# Nanobody variants against an addiction module antitoxin

The target is an addiction module antitoxin from Pseudomonadota: MKLIWRPEAVEDATTILDYVADRNRDAAERLSTSIAACADRLADHPFMYRPGRADGTREAVVHPNYLLIYRVVPGMIEIVNVVHARRDYP

The starting nanobody, numbered sequentially rather than by an antibody scheme: QLQLVESGGGLVQAGGSLRLSCTASGNSMSMGWFRQGPGKEREFVASIIVPIGITYYVDSVKGRFTISRDNAKNTLYLQMNSLKSEDTAVYYCAAASGTYILQASHWGKGTRVTVSS

Co-folded model of the target and the binder:
């Protein structure tokens, strides 16, 4: 399946990664790797993670503190947001 | 120390294709390609946020060039199609510790691409 990123999700990811990299470059590299690995798993197994709070979304855990919010649509997976698990996700 | 080694440059006729490669000795948050034509300033061509795969291109190459990365091999690629004489340049691989490639701190030595008419 194809994977695409909404503009909001791109902004979320770059903001988080730059914030983490400013404090601990190794942690940012590990987080980036975890996000990529999760996205690869979603392309193969789009329904492996639980449904999200919003209708039509699902939540993939990439790190204890971070979630990918995504949708499965015909032929593709759409990454909607990247959120902090406890502070940014109502 | 992060090291970047480009390859794949050469002479190609206008309308032709060429694929550049850049192997990296370590990790970075973003990688990209810049080029410097004869008598010109070095300019941005394309970049990718590693390893999540978000890409950016300068307008003059959109639809003709594709940046990609093999995360397992730590190798960056630039597929260049429909080449024009104005694409003639030395192409440099670059890497940044953050997601913004214009702040790159590591550079390869470059690989020459010549597009003949």
């Amino acid at each position: 399946m194809k994977l695409i990123w909404r503009p909001e999700a791109v902004e979320d990811a770059t903001t988080i990664l730059d914030y983490v990299a400013d404090r601990n470059r190794d942690a940012a590299e590990r987080l980036s790797t975890s996000i990529a690995a999760c996205a690869d798993r979603l392309a193969d197994h789009p329904f492996m993670y639980r449904p999200g709070r919003a209708d039509g979304t699902r939540e993939a855990v990439v790190h204890p503190n971070y979630l990918l919010i995504y949708r499965v649509v015909p032929g593709m997976i759409e990454i909607v947001n990247v959120v902090h698990a406890r502070r940014d996700y109502p | 120390q992060l090291q970047l080694v480009e390859s794949g440059g050469g002479l190609v006729q206008a309308g032709g294709s060429l694929r550049l490669s850049c192997t990296a000795s370590g990790n970075s948050m973003s990688m990209g390609w810049f080029r410097q034509g004869p008598g010109k300033e070095r300019e941005f061509v394309a970049s990718i946020i590693v390893p999540i795969g978000i890409t950016y291109y300068v307008d003059s190459v959109k639809g003709r060039f594709t940046i990609s990365r093999d995360n397992a091999k730590n190798t960056l690629y630039l597929q260049m199609n429909s080449l024009k004489s104005e694409d003639t340049a030395v192409y440099y691989c670059a890497a940044a510790s953050g997601t913004y490639i214009l702040q790159a701190s590591h550079w390869g030595k470059g690989t020459r691409v010549t597009v003949s008419s």

All structures and binding effects here are computed, and none is measured.

## 1. Pro51→Asn and Ser97→Gly

In the starting binder, Pro51 rests against target Ser32, Thr33 and Ala36, while Ser97 grazes target Ala21 and Arg25. Together the edits are predicted to boost binding greatly, and this design becomes the parent.

Asn51 hydrogen-bonds to target Ser32 and Thr33, and Gly97 only brushes Ala21. Target Ser32 gains contact with binder Met29 but loses its hydrogen bond to the binder's Val50 backbone. The new polar contacts or a freer backbone may help, though neither edit can be credited alone.

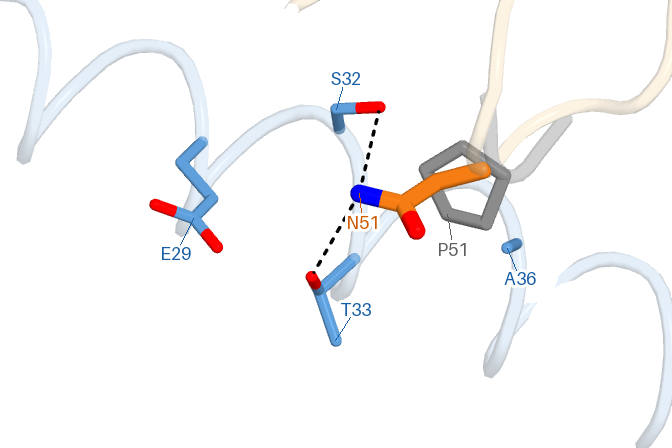
Pro51→Asn near target Glu29, Ser32, Thr33 and Ala36, with the old side chain gray, the new one orange and target residues blue. Dashes in these pictures mark polar contacts in a single prediction; a bond that most other predictions lack is treated as absent in the text.

## 2. Asn27→Asp and Tyr56→Arg

Binder Asn27 hydrogen-bonds to target Glu29, and Tyr56 lightly touches target Val10 and Thr14. The modelled interaction gets weaker, so the parent stays.

Asp27 puts a negative charge beside Glu29, making repulsion a likely cause, although Arg56, skimming Val10, may contribute. Binder Met29 also loses its packing against target Leu17, as does Asn51 against Thr33.

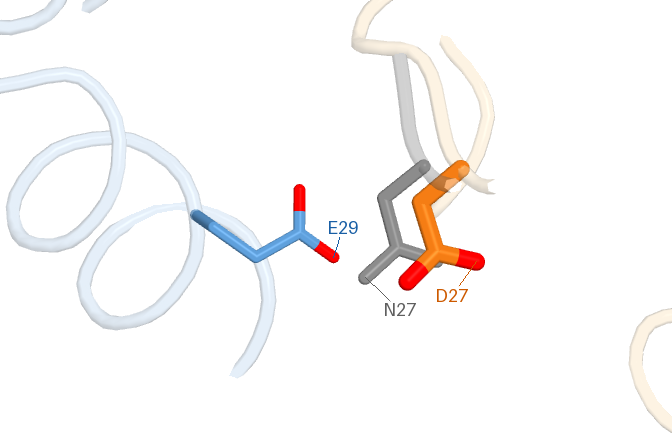
Asn27→Asp beside target Glu29.

## 3. Met29→Phe

The parent's Met29 nestles against target Leu17, Ala28 and Ser32. This edit is predicted to diminish binding sharply and is dropped.

No reliable bound arrangement emerges, so there are no new contacts to read. Plausibly, a rigid ring cannot fit where flexible methionine does.

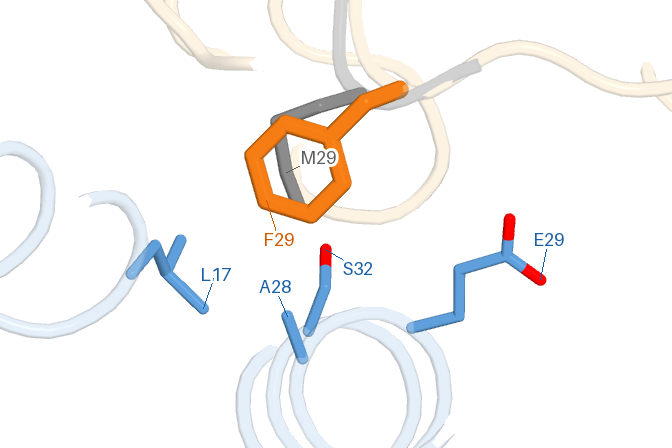
Met29→Phe with target Leu17, Ala28, Glu29 and Ser32.

## 4. Ile52→Asn and Gly97→Val

Binder Ile52 lies against target Ile35, while Gly97 just reaches target Ala21. With both edits, the modelled interaction gets much weaker, and neither is kept.

The binder's placement becomes uncertain. Making a hydrophobic contact polar could be costly, and branched valine could strain the loop, but the effects cannot be separated.

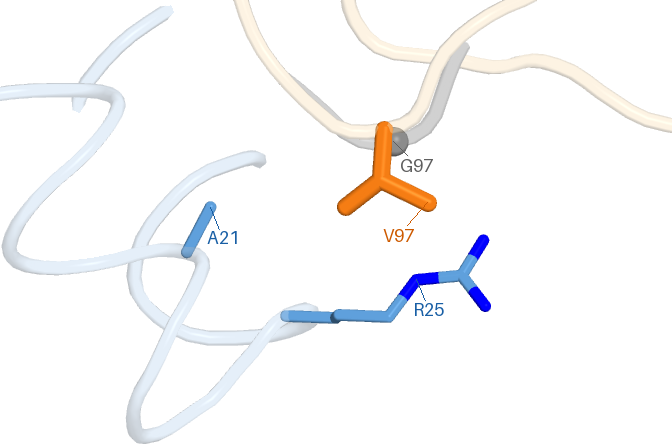
Gly97→Val laid onto the parent's pose, near target Ala21 and Arg25.

## 5. Asn51→Leu

Binder Asn51 touches and hydrogen-bonds to target Ser32 and Thr33. Leucine is predicted to diminish binding greatly, leaving the parent in place.

Leu51 still touches both residues but forms no hydrogen bonds to them, and binder Asn27 loses its hold on target Glu29. The likely cost is giving up these polar contacts with nothing in return.

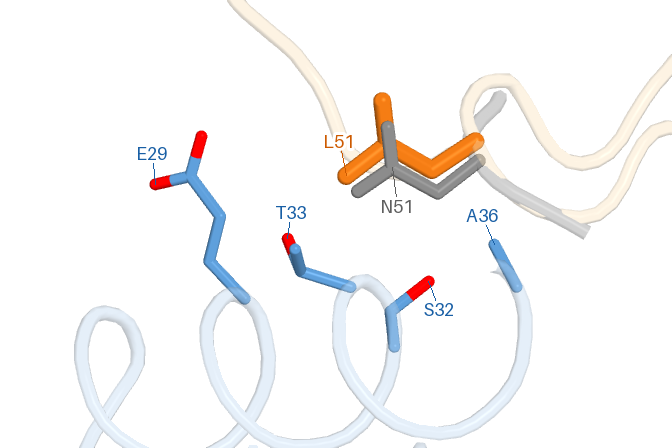
Asn51→Leu with target Glu29, Ser32, Thr33 and Ala36.

## 6. Ile54→Val

Binder Ile54 sits against target Trp5, on a strand, and Val10, on a helix. The modelled interaction gets weaker, and isoleucine stays.

Val54 keeps Val10 but no longer reaches Trp5, suggesting that isoleucine's extra carbon helps span this hydrophobic patch.

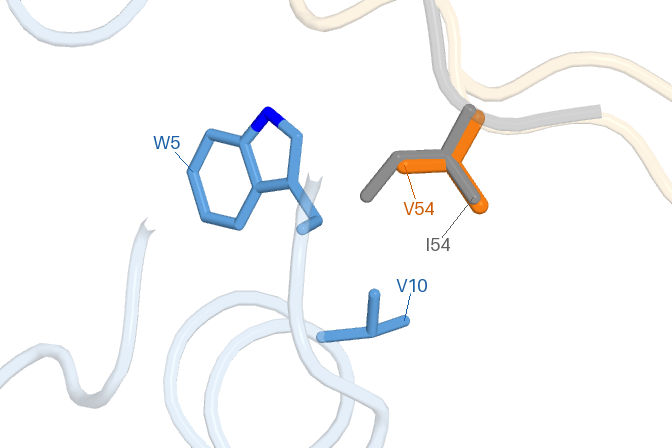
Ile54→Val beside target Trp5 and Val10.

## 7. Asn51→Tyr and Tyr56→Phe

In the parent, Asn51 hydrogen-bonds to target Ser32 and Thr33, and Tyr56 grazes target Val10 and Thr14. Predicted binding is essentially unchanged, so the parent is retained.

Tyr51 lies along Ser32 and Thr33 and hydrogen-bonds to target Glu29, while Phe56 settles against Val10. Binder Val50 regains its backbone bond to Ser32 and Ile52 meets target Trp5, but Met29 leaves Ser32. Gains and losses seem to cancel.

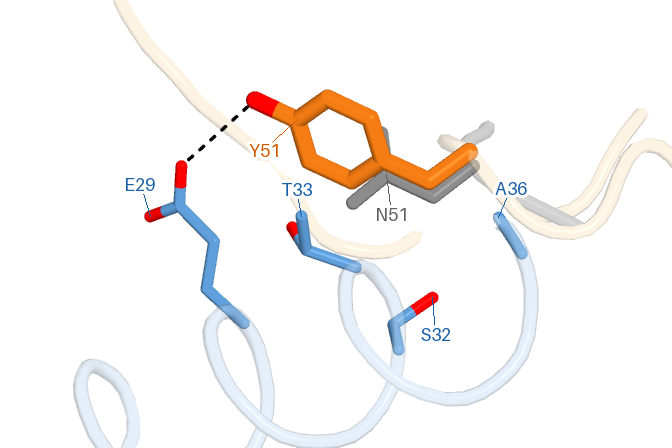
Asn51→Tyr with target Glu29, Ser32, Thr33 and Ala36.

## 8. Met29→Gln and Tyr56→Leu

Binder Met29 contacts target Leu17, Ala28 and Ser32, whereas Tyr56 is at the fringe of Val10 and Thr14. The pair makes the modelled interaction much weaker and is discarded.

No dependable complex is predicted. Glutamine is about as long as methionine, but its amide probably suits this largely nonpolar spot poorly. Leu56 may share the blame.

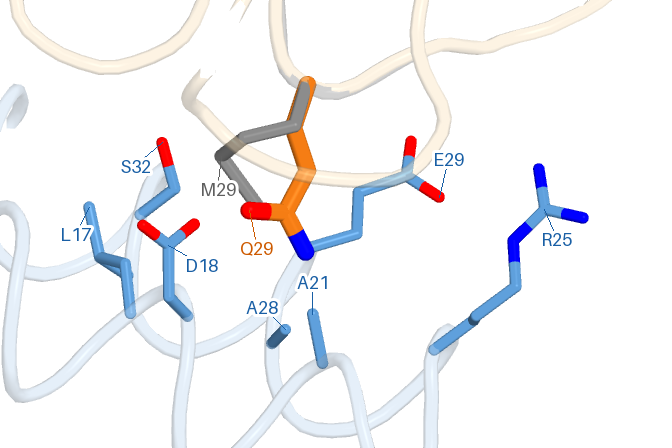
Met29→Gln laid onto the parent's pose, with target residues including Leu17, Ala28 and Ser32.

## 9. Thr99→His

Binder Thr99 fits against Thr14, Leu17 and Asp18 on a target helix, making backbone and side-chain hydrogen bonds to Asp18. Histidine is predicted to diminish binding severely, so threonine remains.

The variant cannot be placed with confidence. An imidazole ring is probably too large to reproduce threonine's close bonding geometry.

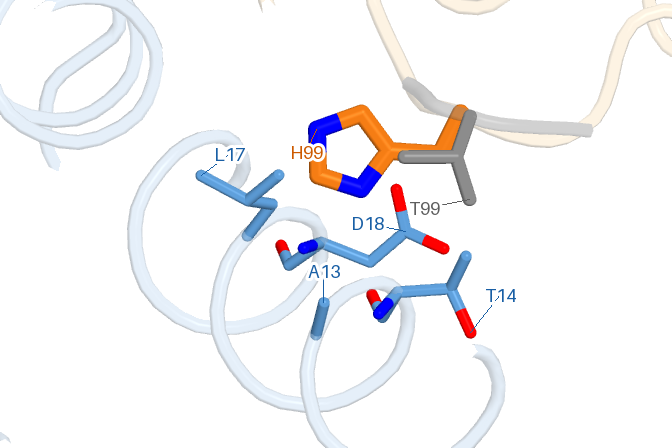
Thr99→His laid onto the parent's pose, near target Ala13, Thr14, Leu17 and Asp18.

## 10. Met29→Phe and Ile54→Trp

Binder Met29 meets target Leu17, Ala28 and Ser32, and Ile54 covers target Trp5 and Val10. Here the modelled interaction gets far weaker, and the parent stands.

The bound geometry is unresolved. Phe29 alone has a similar effect in design 3, so this says little about tryptophan at 54.

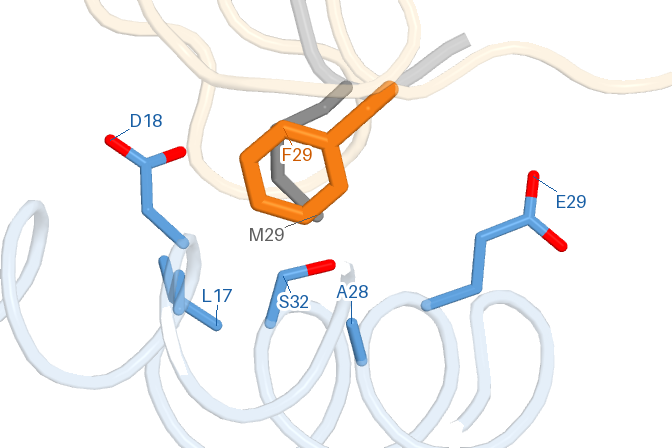
Met29→Phe with target Leu17, Asp18, Ala28, Glu29 and Ser32.

## 11. Ile49→Gln

Binder Ile49 makes only glancing contact with target Thr14. The edit is predicted to diminish binding greatly and is not carried forward.

No trustworthy placement results, and the small original contact does not explain why. Ile49 might support the neighbouring binder loop that carries Ile52 and Ile54.

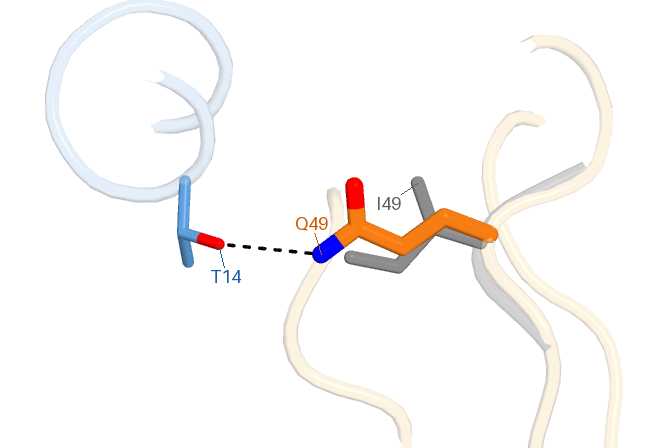
Ile49→Gln near target Thr14.

## 12. Thr99→Ser

Binder Thr99 hydrogen-bonds to target Asp18 while leaning on Thr14 and Leu17. With serine, the modelled interaction gets much weaker, so the parent is unchanged.

The predicted complex is too uncertain to inspect. Serine keeps the hydroxyl but lacks the methyl group, which presumably supplies packing or holds the hydroxyl toward Asp18.

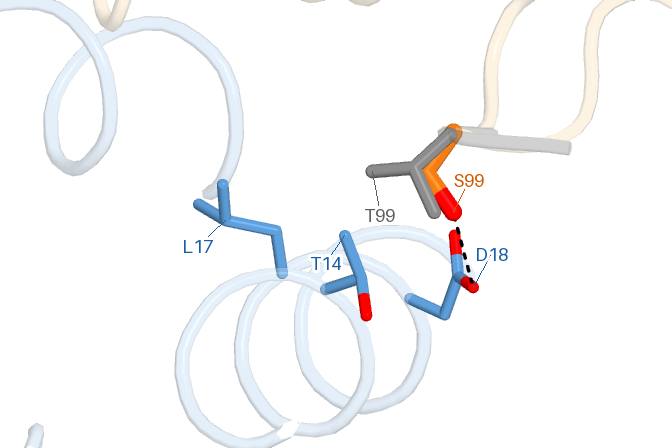
Thr99→Ser with target Thr14, Leu17 and Asp18.

## 13. Gly98→Lys

Binder Gly98 scarcely contacts target Asp18. Lysine is predicted to boost binding, and this design becomes the parent, keeping Asn51 and Gly97.

Lys98 runs along Asp18 and forms a salt bridge with target Asp22, although binder Met29 slips off Ser32. A long, positive side chain appears to complement this acidic stretch of helix.

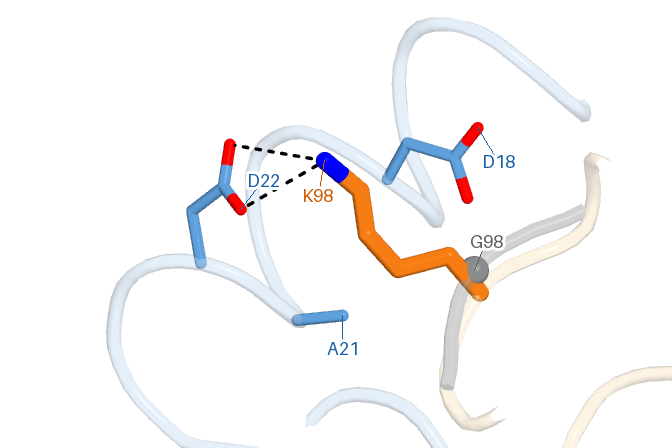
Gly98→Lys with target Asp18, Ala21 and Asp22.

## 14. Thr99→Asn

In the new parent, Thr99 still touches target Thr14 and Leu17 and hydrogen-bonds to Asp18. The modelled interaction gets far weaker, and the edit is dropped.

No convincing binding mode appears. Asparagine can form hydrogen bonds, but its flat amide probably cannot mimic threonine's compact, branched shape.

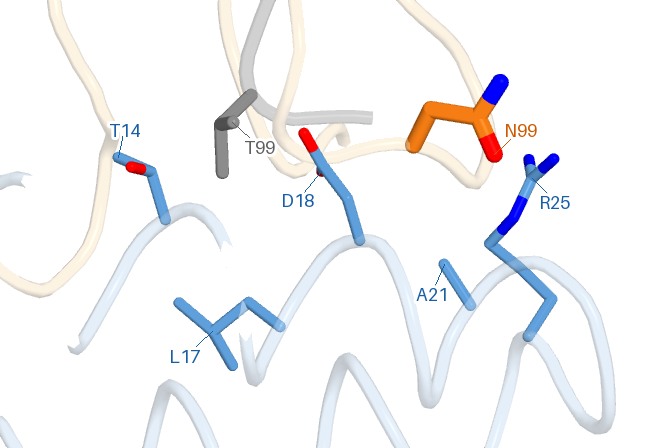
Thr99→Asn laid onto the parent's pose, with target residues including Thr14, Leu17 and Asp18.

## 15. Thr99→Pro

Binder Thr99 combines packing against target Thr14, Leu17 and Asp18 with hydrogen bonds to Asp18. Proline is predicted to diminish binding steeply, so Thr99 is kept.

Pro99 preserves the packing but, lacking a hydroxyl and a backbone NH, loses the hydrogen bonds, which is the likely cost. Binder Tyr56 gains a hydrogen bond to Thr14, Met29 returns to Ser32, and Lys98 trades packing for a salt bridge at Asp18, evidently without compensating.

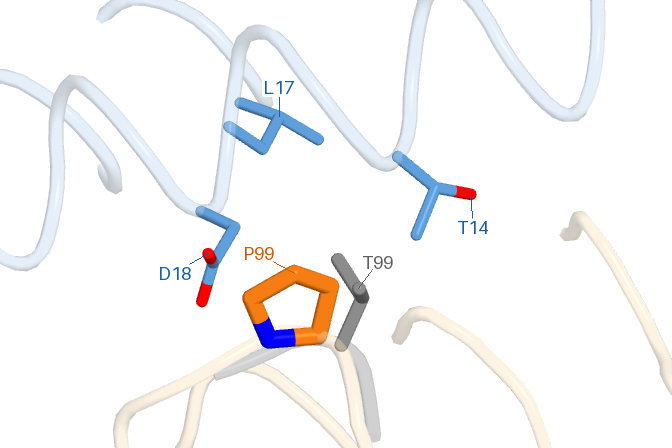
Thr99→Pro with target Thr14, Leu17 and Asp18.

## 16. Asn51→Ala and Gly97→Tyr

Binder Asn51 hydrogen-bonds to target Ser32 and Thr33, and Gly97 skims target Ala21 and Arg25. The modelled interaction gets stronger, and both edits are kept.

Ala51 gives up those bonds and tucks against target Ser32 and Ile35, while Tyr97 lies against Arg25. Binder Ile52 shifts from Ile35 to target Val10 and Ala13, and Met29 regains Ser32. Better packing may outweigh the lost bonds, but neither edit is tested alone.

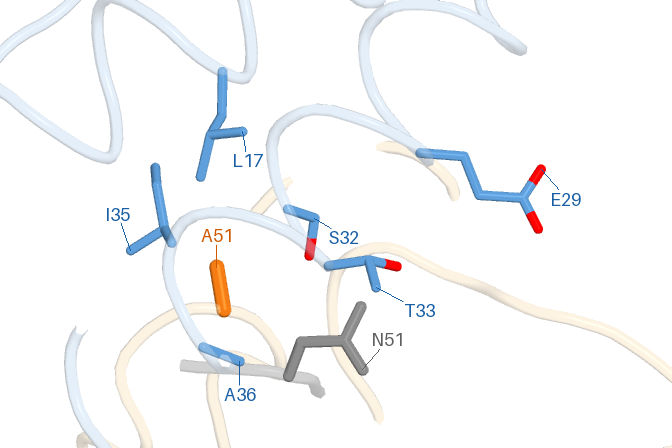
Asn51→Ala with target residues including Ser32, Thr33 and Ile35.

## What this target wants from a binder

Design 16 is the best overall, with a confidently modelled interface and far stronger predicted binding than the start. It carries Pro51→Ala, Ser97→Tyr and Gly98→Lys.

Its sequence: QLQLVESGGGLVQAGGSLRLSCTASGNSMSMGWFRQGPGKEREFVASIIVAIGITYYVDSVKGRFTISRDNAKNTLYLQMNSLKSEDTAVYYCAAAYKTYILQASHWGKGTRVTVSS

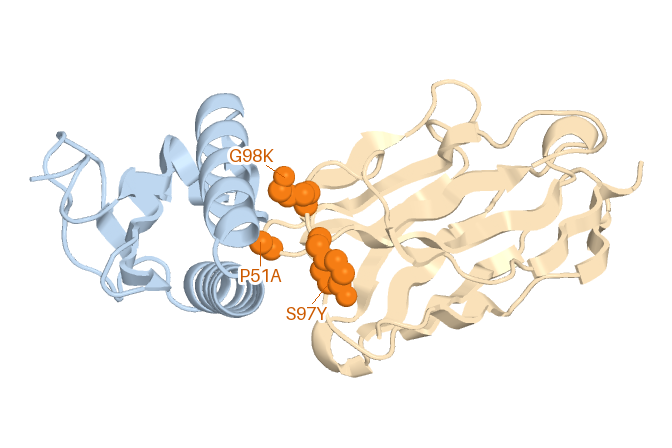
The whole final complex, with the target pale blue, the binder pale orange and side chains that differ from the start as orange spheres.

The predictions favor threonine at binder position 99, packed against target Thr14 and Leu17 and hydrogen-bonded to Asp18. Beside it, they favor a positive Lys98 reaching target Asp22. Hydrophobic contact comes from flexible Met29 against target Leu17 and Ala28, and from Ile52 and Ile54 over target Trp5 and Val10. Neutral Asn27 supplies a hydrogen bond to target Glu29. Small Ala51 and aromatic Tyr97 are favored as a pair, so position 51 need not be polar.

The computed results argue against histidine, serine, asparagine or proline at 99, phenylalanine at 29, leucine at 51, valine at 54 and glutamine at 49. An acid at 27 and polar amides at 29 or 52 also look unfavorable, though that evidence comes only from paired edits.